# Varying a nanobody against the repressor TraM

The target is TraM, a transcriptional repressor from Phyllobacteriaceae; the sequence used may cover only one domain. The site is a mostly helical surface that mixes hydrophobic and polar side chains, with loops alongside. The binder is a 126-residue nanobody (VHH). Every structure and binding effect described here is computed, and none is measured.

Target sequence: MSAQNPARDRPAPSAERSIASLLENLSEVERERLAVDVIRQNRRYLEHAQTLFERLRNSDGAIAVHGDAGRNDLRHEYHFALVNLSGHHQVVRAVIDALGYVPDVPDATSSGETAQGLN

Starting nanobody: QVQLVESGGGLVQAGGSLRLSCAVSGRTSSLNAMGWFRQAPGKEREFVATIILLISITLYADSVKGRFTISRDTAKNMVFLQMNSLKIEDTALYYCAVSGSDRYPGVPEPSGYDYWGQGTQVTVSS

Co-folded model of the target and the binder:
């Protein structure tokens, strides 16, 4: 439950305040490390949604073969990915707001980097 | 209220390059993403590239990866599309688009974008 403060003009969303509370006792270094990881995860959500979008858009010439059921399943996967992406974007915003700046996160989209794998 | 003006289109031979520009004006403080779409005659509007503004992540359609580069000038509220190694199939009307912070995070669908420019024509000849 967020405390209401009339002197503040815009209350934060409930999820955003929850994330801010989790980060409250972390150092700036710890917040930055977390922000980097969250941004990397958001990139994976973005790429996943695009991959499904491309598959859905290209699932044409086999309409009679695959049938409507297979395309409906792919459409469901895509919408599920959009929901997750949209929700995760709010997580990214809350973490960046708590950190106060956007950290530099190396772009691995064109290099095929395997740094996503944690040991 | 956001307004977008594209420029830089034209006629170019296959293998050539063009740079598109989009000037974004109006209420820009709450934008979430800026991107480029294209539409060839008789086809649906197609995703090309986008920048997610909060975290400066770029995303490209598979058909343009390695050839096109999206970039922005934050101070001037401009977005650019550098198009290299152009192919005949790149011929289309190119649209700049932006989405607000209360909407989708700039997914590869036109429905995720709130404001659109009027388009700039790119024609690639053999």
């Amino acid at each position: 439950m967020s405390a209401q403060n009339p002197a503040r003009d815009r209350p934060a969303p409930s999820a955003e305040r929850s994330i801010a509370s989790l980060l409250e006792n972390l150092s700036e270094v710890e917040r930055e490390r977390l922000a980097v990881d969250v941004i990397r995860q958001n990139r994976r959500y973005l790429e996943h949604a695009q991959t499904l979008f491309e598959r859905l858009r290209n699932s044409d010439g086999a309409i009679a073969v695959h049938g409507d059921a297979g395309r409906n399943d792919l459409r469901h996967e895509y919408h599920f990915a959009l929901v997750n992406l949209s929700g995760h974007h709010q997580v990214v915003r809350a973490v960046i707001d708590a950190l106060g700046y956007v950290p530099d996160v190396p772009d691995a989209t064109s290099s095929g980097e395997t740094a996503q794998g944690l040991n | 209220q956001v307004q977008l003006v594209e420029s830089g289109g034209g006629l170019v031979q296959a293998g050539g390059s063009l740079r598109l520009s989009c000037a974004v004006s109006g209420r820009t403080s709450s934008l979430n993403a800026m991107g480029w779409f294209r539409q060839a005659p008789g086809k649906e509007r197609e995703f090309v590239a986008t920048i997610i503004l909060l975290i400066s992540i770029t995303l490209y359609a598979d058909s343009v990866k390695g050839r096109f580069t999206i970039s922005r000038d934050t101070a001037k509220n401009m977005v650019f599309l550098q198009m290299n190694s152009l192919k005949i199939e790149d011929t289309a009307l190119y649209y700049c688009a932006v989405s607000g912070s209360d909407r989708y995070p700039g997914v590869p669908e036109p429905s995720g974008y709130d404001y659109w420019g009027q388009g700039t024509q790119v024609t690639v000849s053999s």

Numbering is sequential along each chain and follows no antibody scheme. Changes are always in the nanobody, and TraM residues are marked as the target's. Each variant is built on and compared with the incumbent, the best design so far.

## 1. Ile55Val/Pro105Ile

This variant is predicted to bind more tightly and becomes the incumbent. In CDR2, Ile55 packs against target Ile39, Asn42 and Val92. The shorter valine trades Val92 for target Arg43, adding a backbone hydrogen bond there. In CDR3, Ile105 grazes target Leu85, where proline had no steady contact. The pose shifts and the binder's Ser56 and Asp102 gain hydrogen bonds, so the benefit may be spread widely.

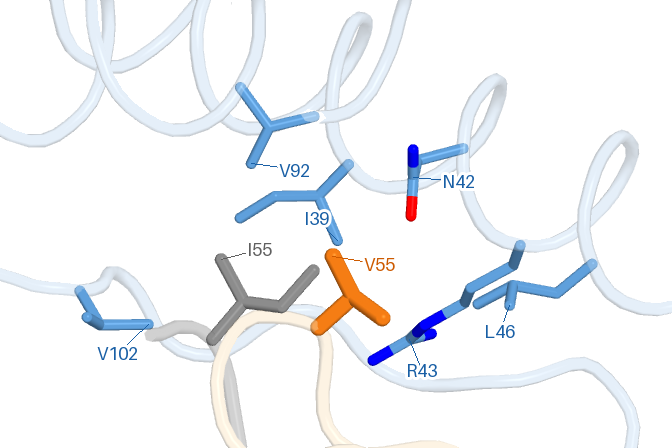
Ile55Val near target Ile39, Asn42, Arg43 and Val92, with the old side chain gray, the new one orange and target residues blue. The close-ups each come from a single predicted structure, whose polar contacts are dashed; a bond that most other predictions lack is treated as absent in the text.

## 2. Gly106Ala/Pro108Leu

Predicted binding tightens, and both CDR3 changes are kept. Pro108 lies against target Phe53, while leucine covers Gln50 as well. Position 106 has no steady contact either way. Wider hydrophobic coverage plausibly helps, though alanine could also stiffen the loop.

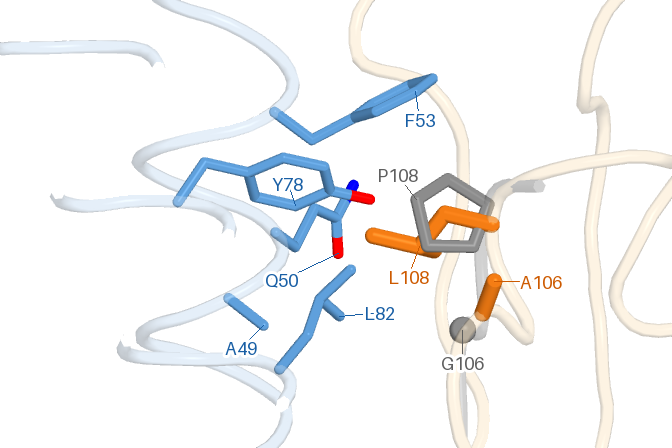
Pro108Leu and Gly106Ala near target Gln50, Phe53 and Tyr78.

## 3. Val107Thr/Glu109Lys

The pair is predicted to bind much more weakly, and the incumbent stays. Val107 only brushes target Leu46, while Glu109 hydrogen-bonds to target Tyr78. Lysine cannot accept that bond, which may matter, but the variant has no reliable pose to inspect.

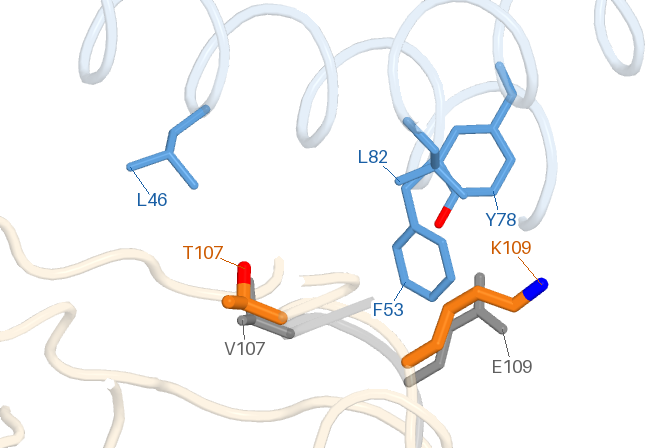
Glu109Lys and Val107Thr near target Leu46, Phe53 and Tyr78.

## 4. Leu54Ala/Ser101Trp

A much weaker interaction is predicted, so neither change is kept. Leu54 in CDR2 rests on target Val92, Arg93 and Ile96, a largely hydrophobic patch that alanine only skims. Trp101 in CDR3 packs on target Arg93 but loses serine's backbone hydrogen bond to target His89. The pose shifts, and either loss could be responsible.

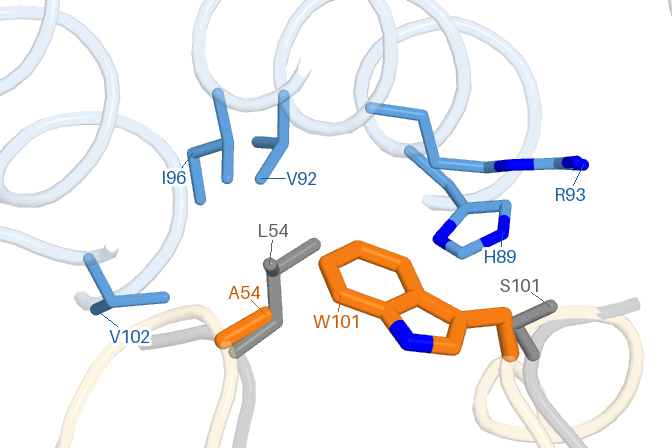
Leu54Ala and Ser101Trp near target His89, Val92, Arg93 and Ile96.

## 5. Ser101Thr/Glu109Thr

The two threonines are predicted to bind far more weakly and are dropped. Thr101 keeps the backbone bond to target His89 and adds packing and a hydrogen bond with target Arg93. Thr109 lies on target Phe53 without glutamate's bond to Tyr78, and the binder's Val55 loses packing on target Arg43. Position 109 seems the likelier culprit.

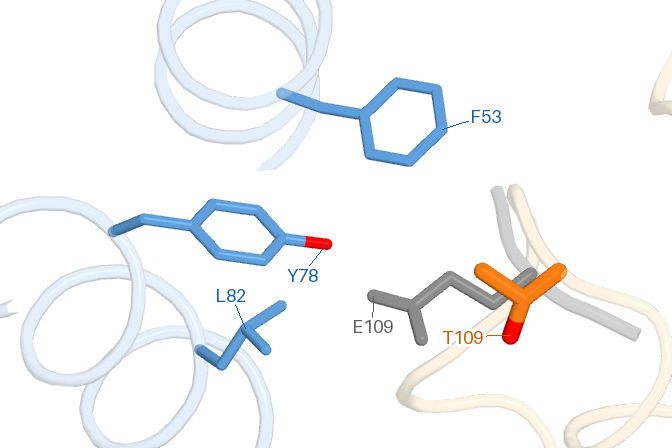
Glu109Thr near target Phe53, Tyr78 and Leu82.

## 6. Ile52Phe/Leu54Phe

This CDR2 variant is predicted to bind much more weakly and is set aside. In the incumbent, Ile52 meets target Leu46 and Leu54 covers the target's Val92 patch. With two rigid rings, no dependable pose emerges, suggesting that shape matters here as well as hydrophobicity.

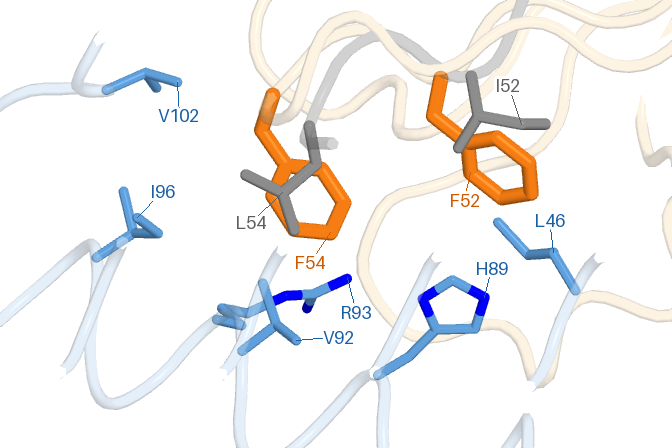
Leu54Phe and Ile52Phe near target Leu46, Val92, Arg93 and Ile96.

## 7. Ile52Tyr/Tyr104Ser

Modelled binding is weaker, and the incumbent stands. Tyr52 retains isoleucine's contact with target Leu46 and adds packing and a hydrogen bond at target His89. In CDR3, however, Tyr104 packs on those same residues and hydrogen-bonds to target Asn42, whereas serine just grazes target Ser86. The pose shifts, and the new ring apparently fails to replace the old.

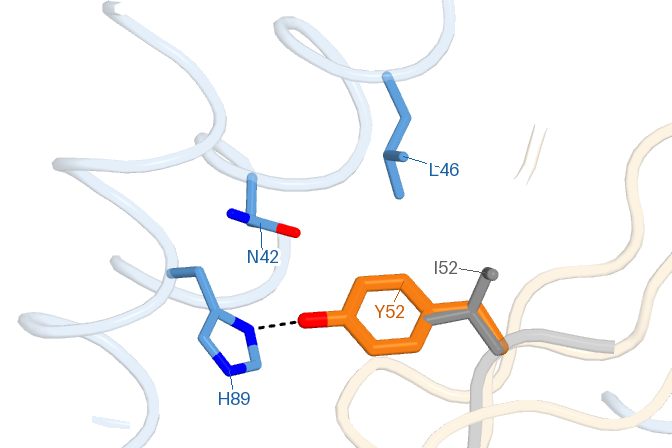
Ile52Tyr near target Asn42, Leu46 and His89.

## 8. Val55Trp/Tyr104Leu

These changes are predicted to weaken binding greatly and are discarded. Val55 fits against target Ile39, Asn42 and Arg43, where tryptophan may be too bulky. Leucine lacks the hydroxyl that lets Tyr104 bond to target Asn42. With no trustworthy pose, both explanations remain guesses.

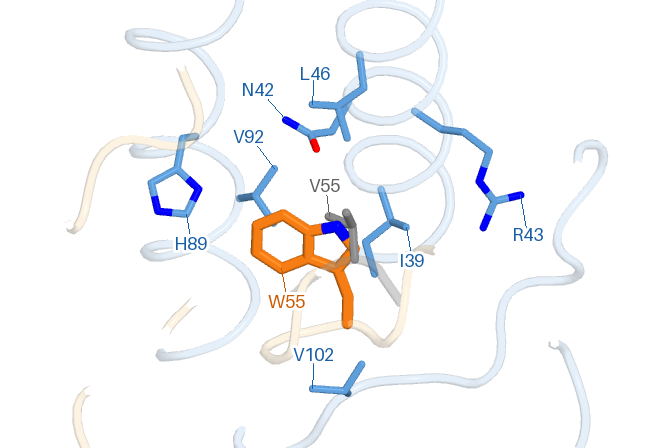
Val55Trp near target Ile39, Asn42 and Arg43.

## 9. Leu54Phe/Ser56Leu

The variant is expected to bind far more weakly, leaving the incumbent unchanged. Phe54 gives up leucine's packing on target Val92, Arg93 and Ile96 and only brushes Ile39 and Val102. Leu56 lies on target Val102, where serine lightly touched Arg43. Both variants with Phe54 fare poorly, hinting that the ring fits badly.

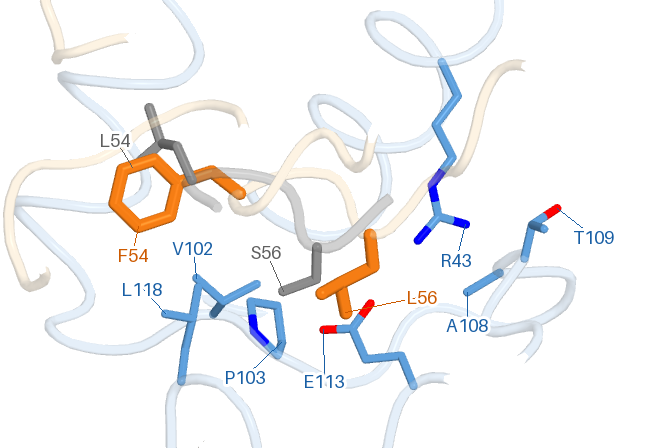
Leu54Phe and Ser56Leu near target Arg43, Val102 and Pro103.

## 10. Ile57Tyr

This single CDR2 change is predicted to bind more tightly and is carried forward. Isoleucine packs on target Arg43 and Glu47. Tyrosine keeps both, adds target Leu46 and hydrogen-bonds to Glu47, while the binder's Leu54 gains contact with target His89. A broad ring with a polar tip seems well matched to this mixed surface.

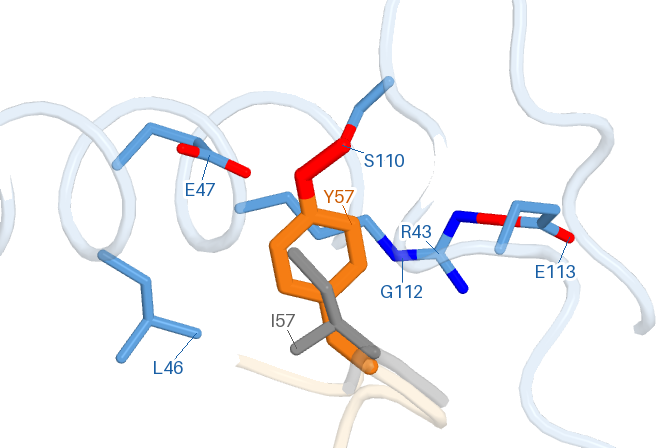
Ile57Tyr near target Arg43, Leu46 and Glu47.

## 11. Ser56Asn

Predicted binding is about the same, so serine stays. Both residues make a backbone hydrogen bond to target Arg43, which probably explains why exchanging these small polar side chains matters little.

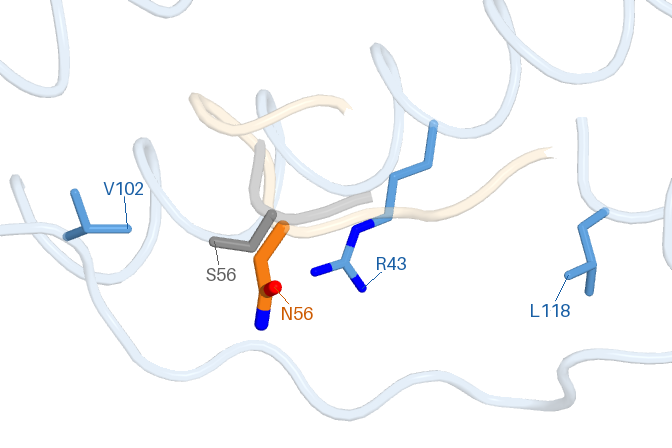
Ser56Asn near target Arg43, Val102 and Leu118.

## 12. Tyr57Gln/Glu109Trp

The pair is predicted to bind much more weakly and is not kept. Gln57 still lies on target Arg43 and Leu46 but loses tyrosine's packing and hydrogen bond at Glu47. Trp109 hydrogen-bonds to target Tyr78, as glutamate does, but packs on Phe53 instead of Tyr78. A bond to Tyr78 is therefore not enough to preserve predicted binding.

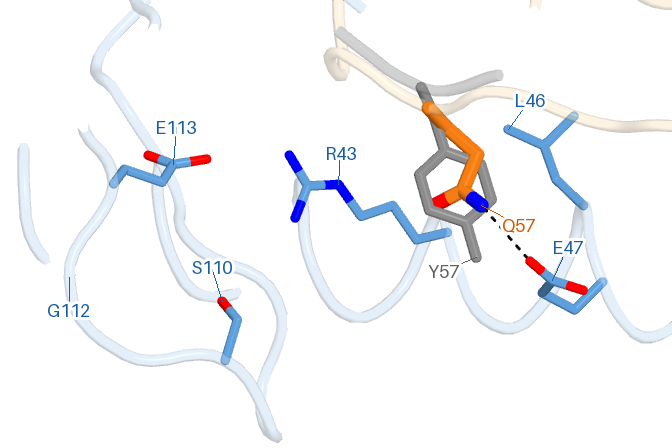
Tyr57Gln near target Arg43, Leu46 and Glu47.

## 13. Val107Pro/Leu108Phe

Tighter binding is predicted, making this the new incumbent. Pro107 settles on target Leu85, where valine only grazed Leu46. Phe108 keeps leucine's contacts with target Gln50 and Phe53 and adds Ala49. The binder's Ile105 also gains a backbone hydrogen bond to target Ser86. Proline may steady CDR3 while the ring buries more surface, but their shares cannot be separated.

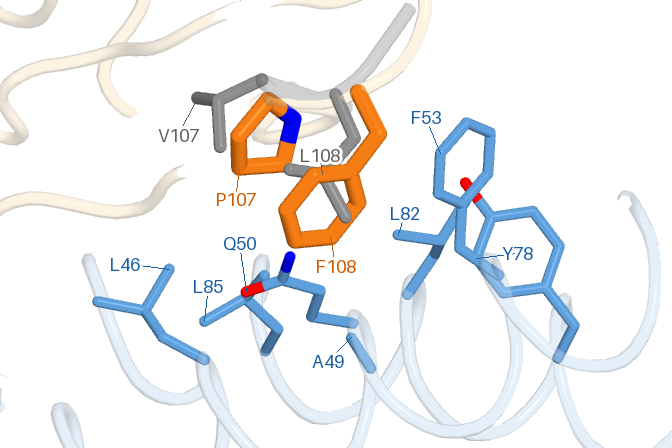
Leu108Phe and Val107Pro near target Ala49, Gln50, Phe53 and Leu85.

## 14. Leu59Lys/Pro107Leu

Computed binding becomes far weaker, and both changes are dropped. Leu59 in CDR2 packs on target Leu46, while lysine lies against Gln50. Leu107 loses proline's hold on target Leu85. The pose shifts, and although binder residues 104 and 105 gain packing, the framework suffers: Glu46 loses its salt bridge to target Arg57, and Phe47 leaves target Phe53. The damage seems to extend well beyond the changed positions.

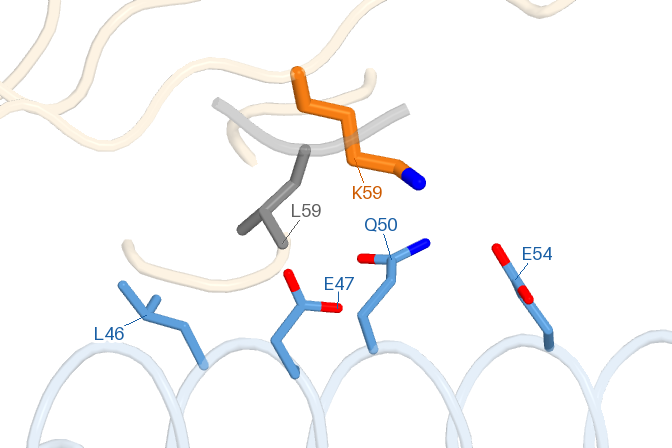
Leu59Lys near target Leu46, Glu47 and Gln50.

## 15. Tyr57Ser/Ile105Pro

This variant is predicted to bind more weakly, so the incumbent remains. Tyr57 by now also reaches the target's loop, packing on Asp107 and hydrogen-bonding to Thr109, whereas serine merely brushes target Arg43 and Leu46. Pro105 keeps target His89 but loses isoleucine's packing on Leu85 and Ser86 and its backbone bond to Ser86. Reduced coverage at both positions probably accounts for the decline.

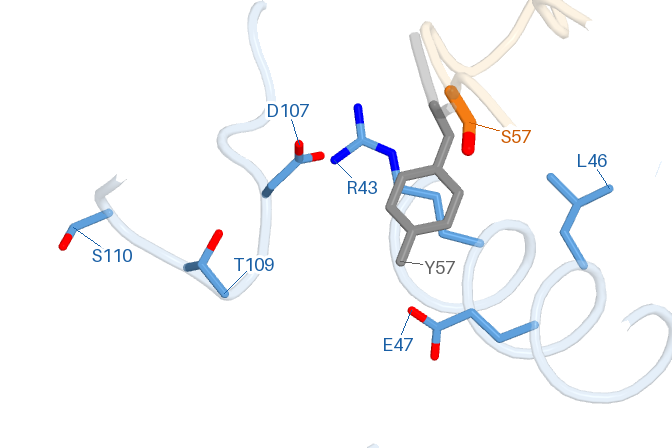
Tyr57Ser near target Arg43, Leu46, Glu47, Asp107 and Thr109.

## 16. Leu54Asp/Phe108Arg

The charged pair is predicted to bind much more weakly and is discarded. Leu54 covers target His89, Val92, Arg93 and Ile96, and Phe108 covers target Ala49, Gln50 and Phe53. No credible pose is found for the variant. Burying charges against these partly hydrophobic surfaces is likely costly, even with target Arg93 near the aspartate.

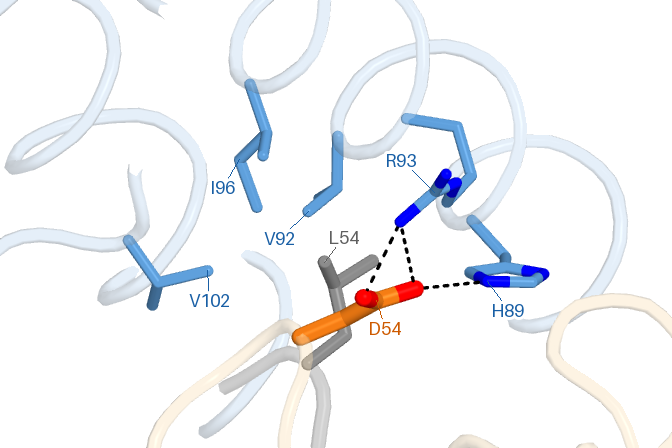
Leu54Asp near target His89, Val92, Arg93 and Ile96.

## 17. Asn32Asp

Predicted binding barely changes, and asparagine is retained. In CDR1, aspartate turns a hydrogen bond with target Arg93 into a salt bridge, while the binder's Ile105 loses packing on target Ser86. The effects may cancel, or the charge pair may gain little once it sheds its water.

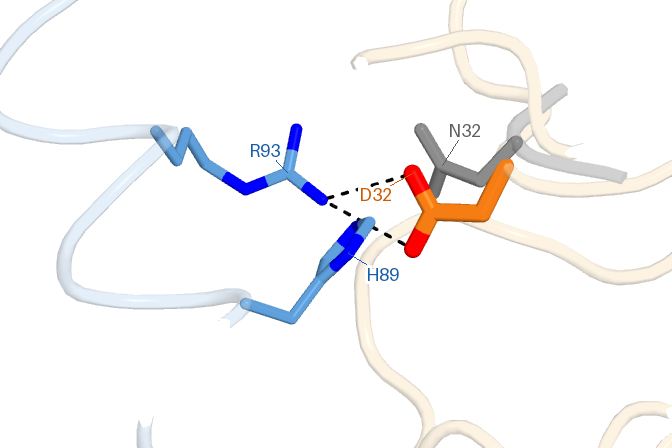
Asn32Asp near target His89 and Arg93.

## The resulting design

The best design is variant 13, carrying Ile55Val/Ile57Tyr/Pro105Ile/Gly106Ala/Val107Pro/Pro108Phe relative to the start. It is predicted to bind much more tightly than the starting nanobody, and its interface is modelled with confidence.

Final nanobody: QVQLVESGGGLVQAGGSLRLSCAVSGRTSSLNAMGWFRQAPGKEREFVATIILLVSYTLYADSVKGRFTISRDTAKNMVFLQMNSLKIEDTALYYCAVSGSDRYIAPFEPSGYDYWGQGTQVTVSS

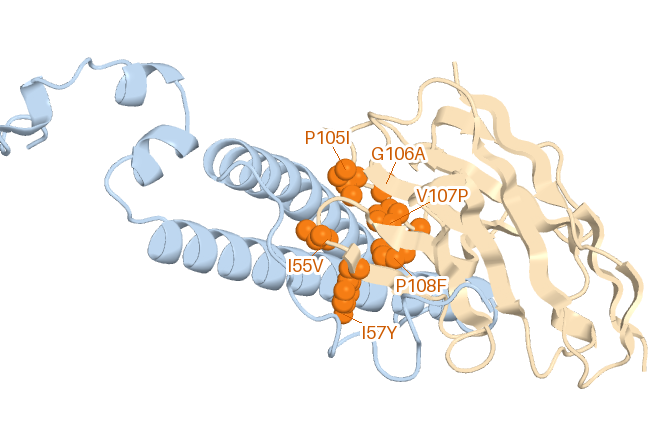
The final complex, with the target pale blue, the binder pale orange and side chains that differ from the start as orange spheres.

## What TraM wants from a binder

In CDR2, the predictions favor aliphatic side chains of moderate size: Ile52 and Leu59 on target Leu46, Leu54 on target Val92 and Ile96, and Val55 beside target Ile39 and Arg43. Position 57 favors tyrosine, which both packs and hydrogen-bonds at target Glu47. This is the only gain traced to a single change.

In CDR3, they favor Ile105 and Pro107 against target Leu85, Phe108 against target Phe53, and Glu109 bonded to target Tyr78. Tyr104 also seems worth keeping. Polar support comes from binder Asn32 and Asp102 at target Arg93, and from framework Glu46 at target Arg57. Ser56Asn and Asn32Asp are tolerated without predicted benefit.

The predictions disfavor large rings at binder positions 52, 54 and 55, charges at 54, 59 and 108, smaller side chains at 54, 57 and 104, and the replacements tried for Glu109. Each of these warnings comes from paired changes, so the blame on any one position is an inference.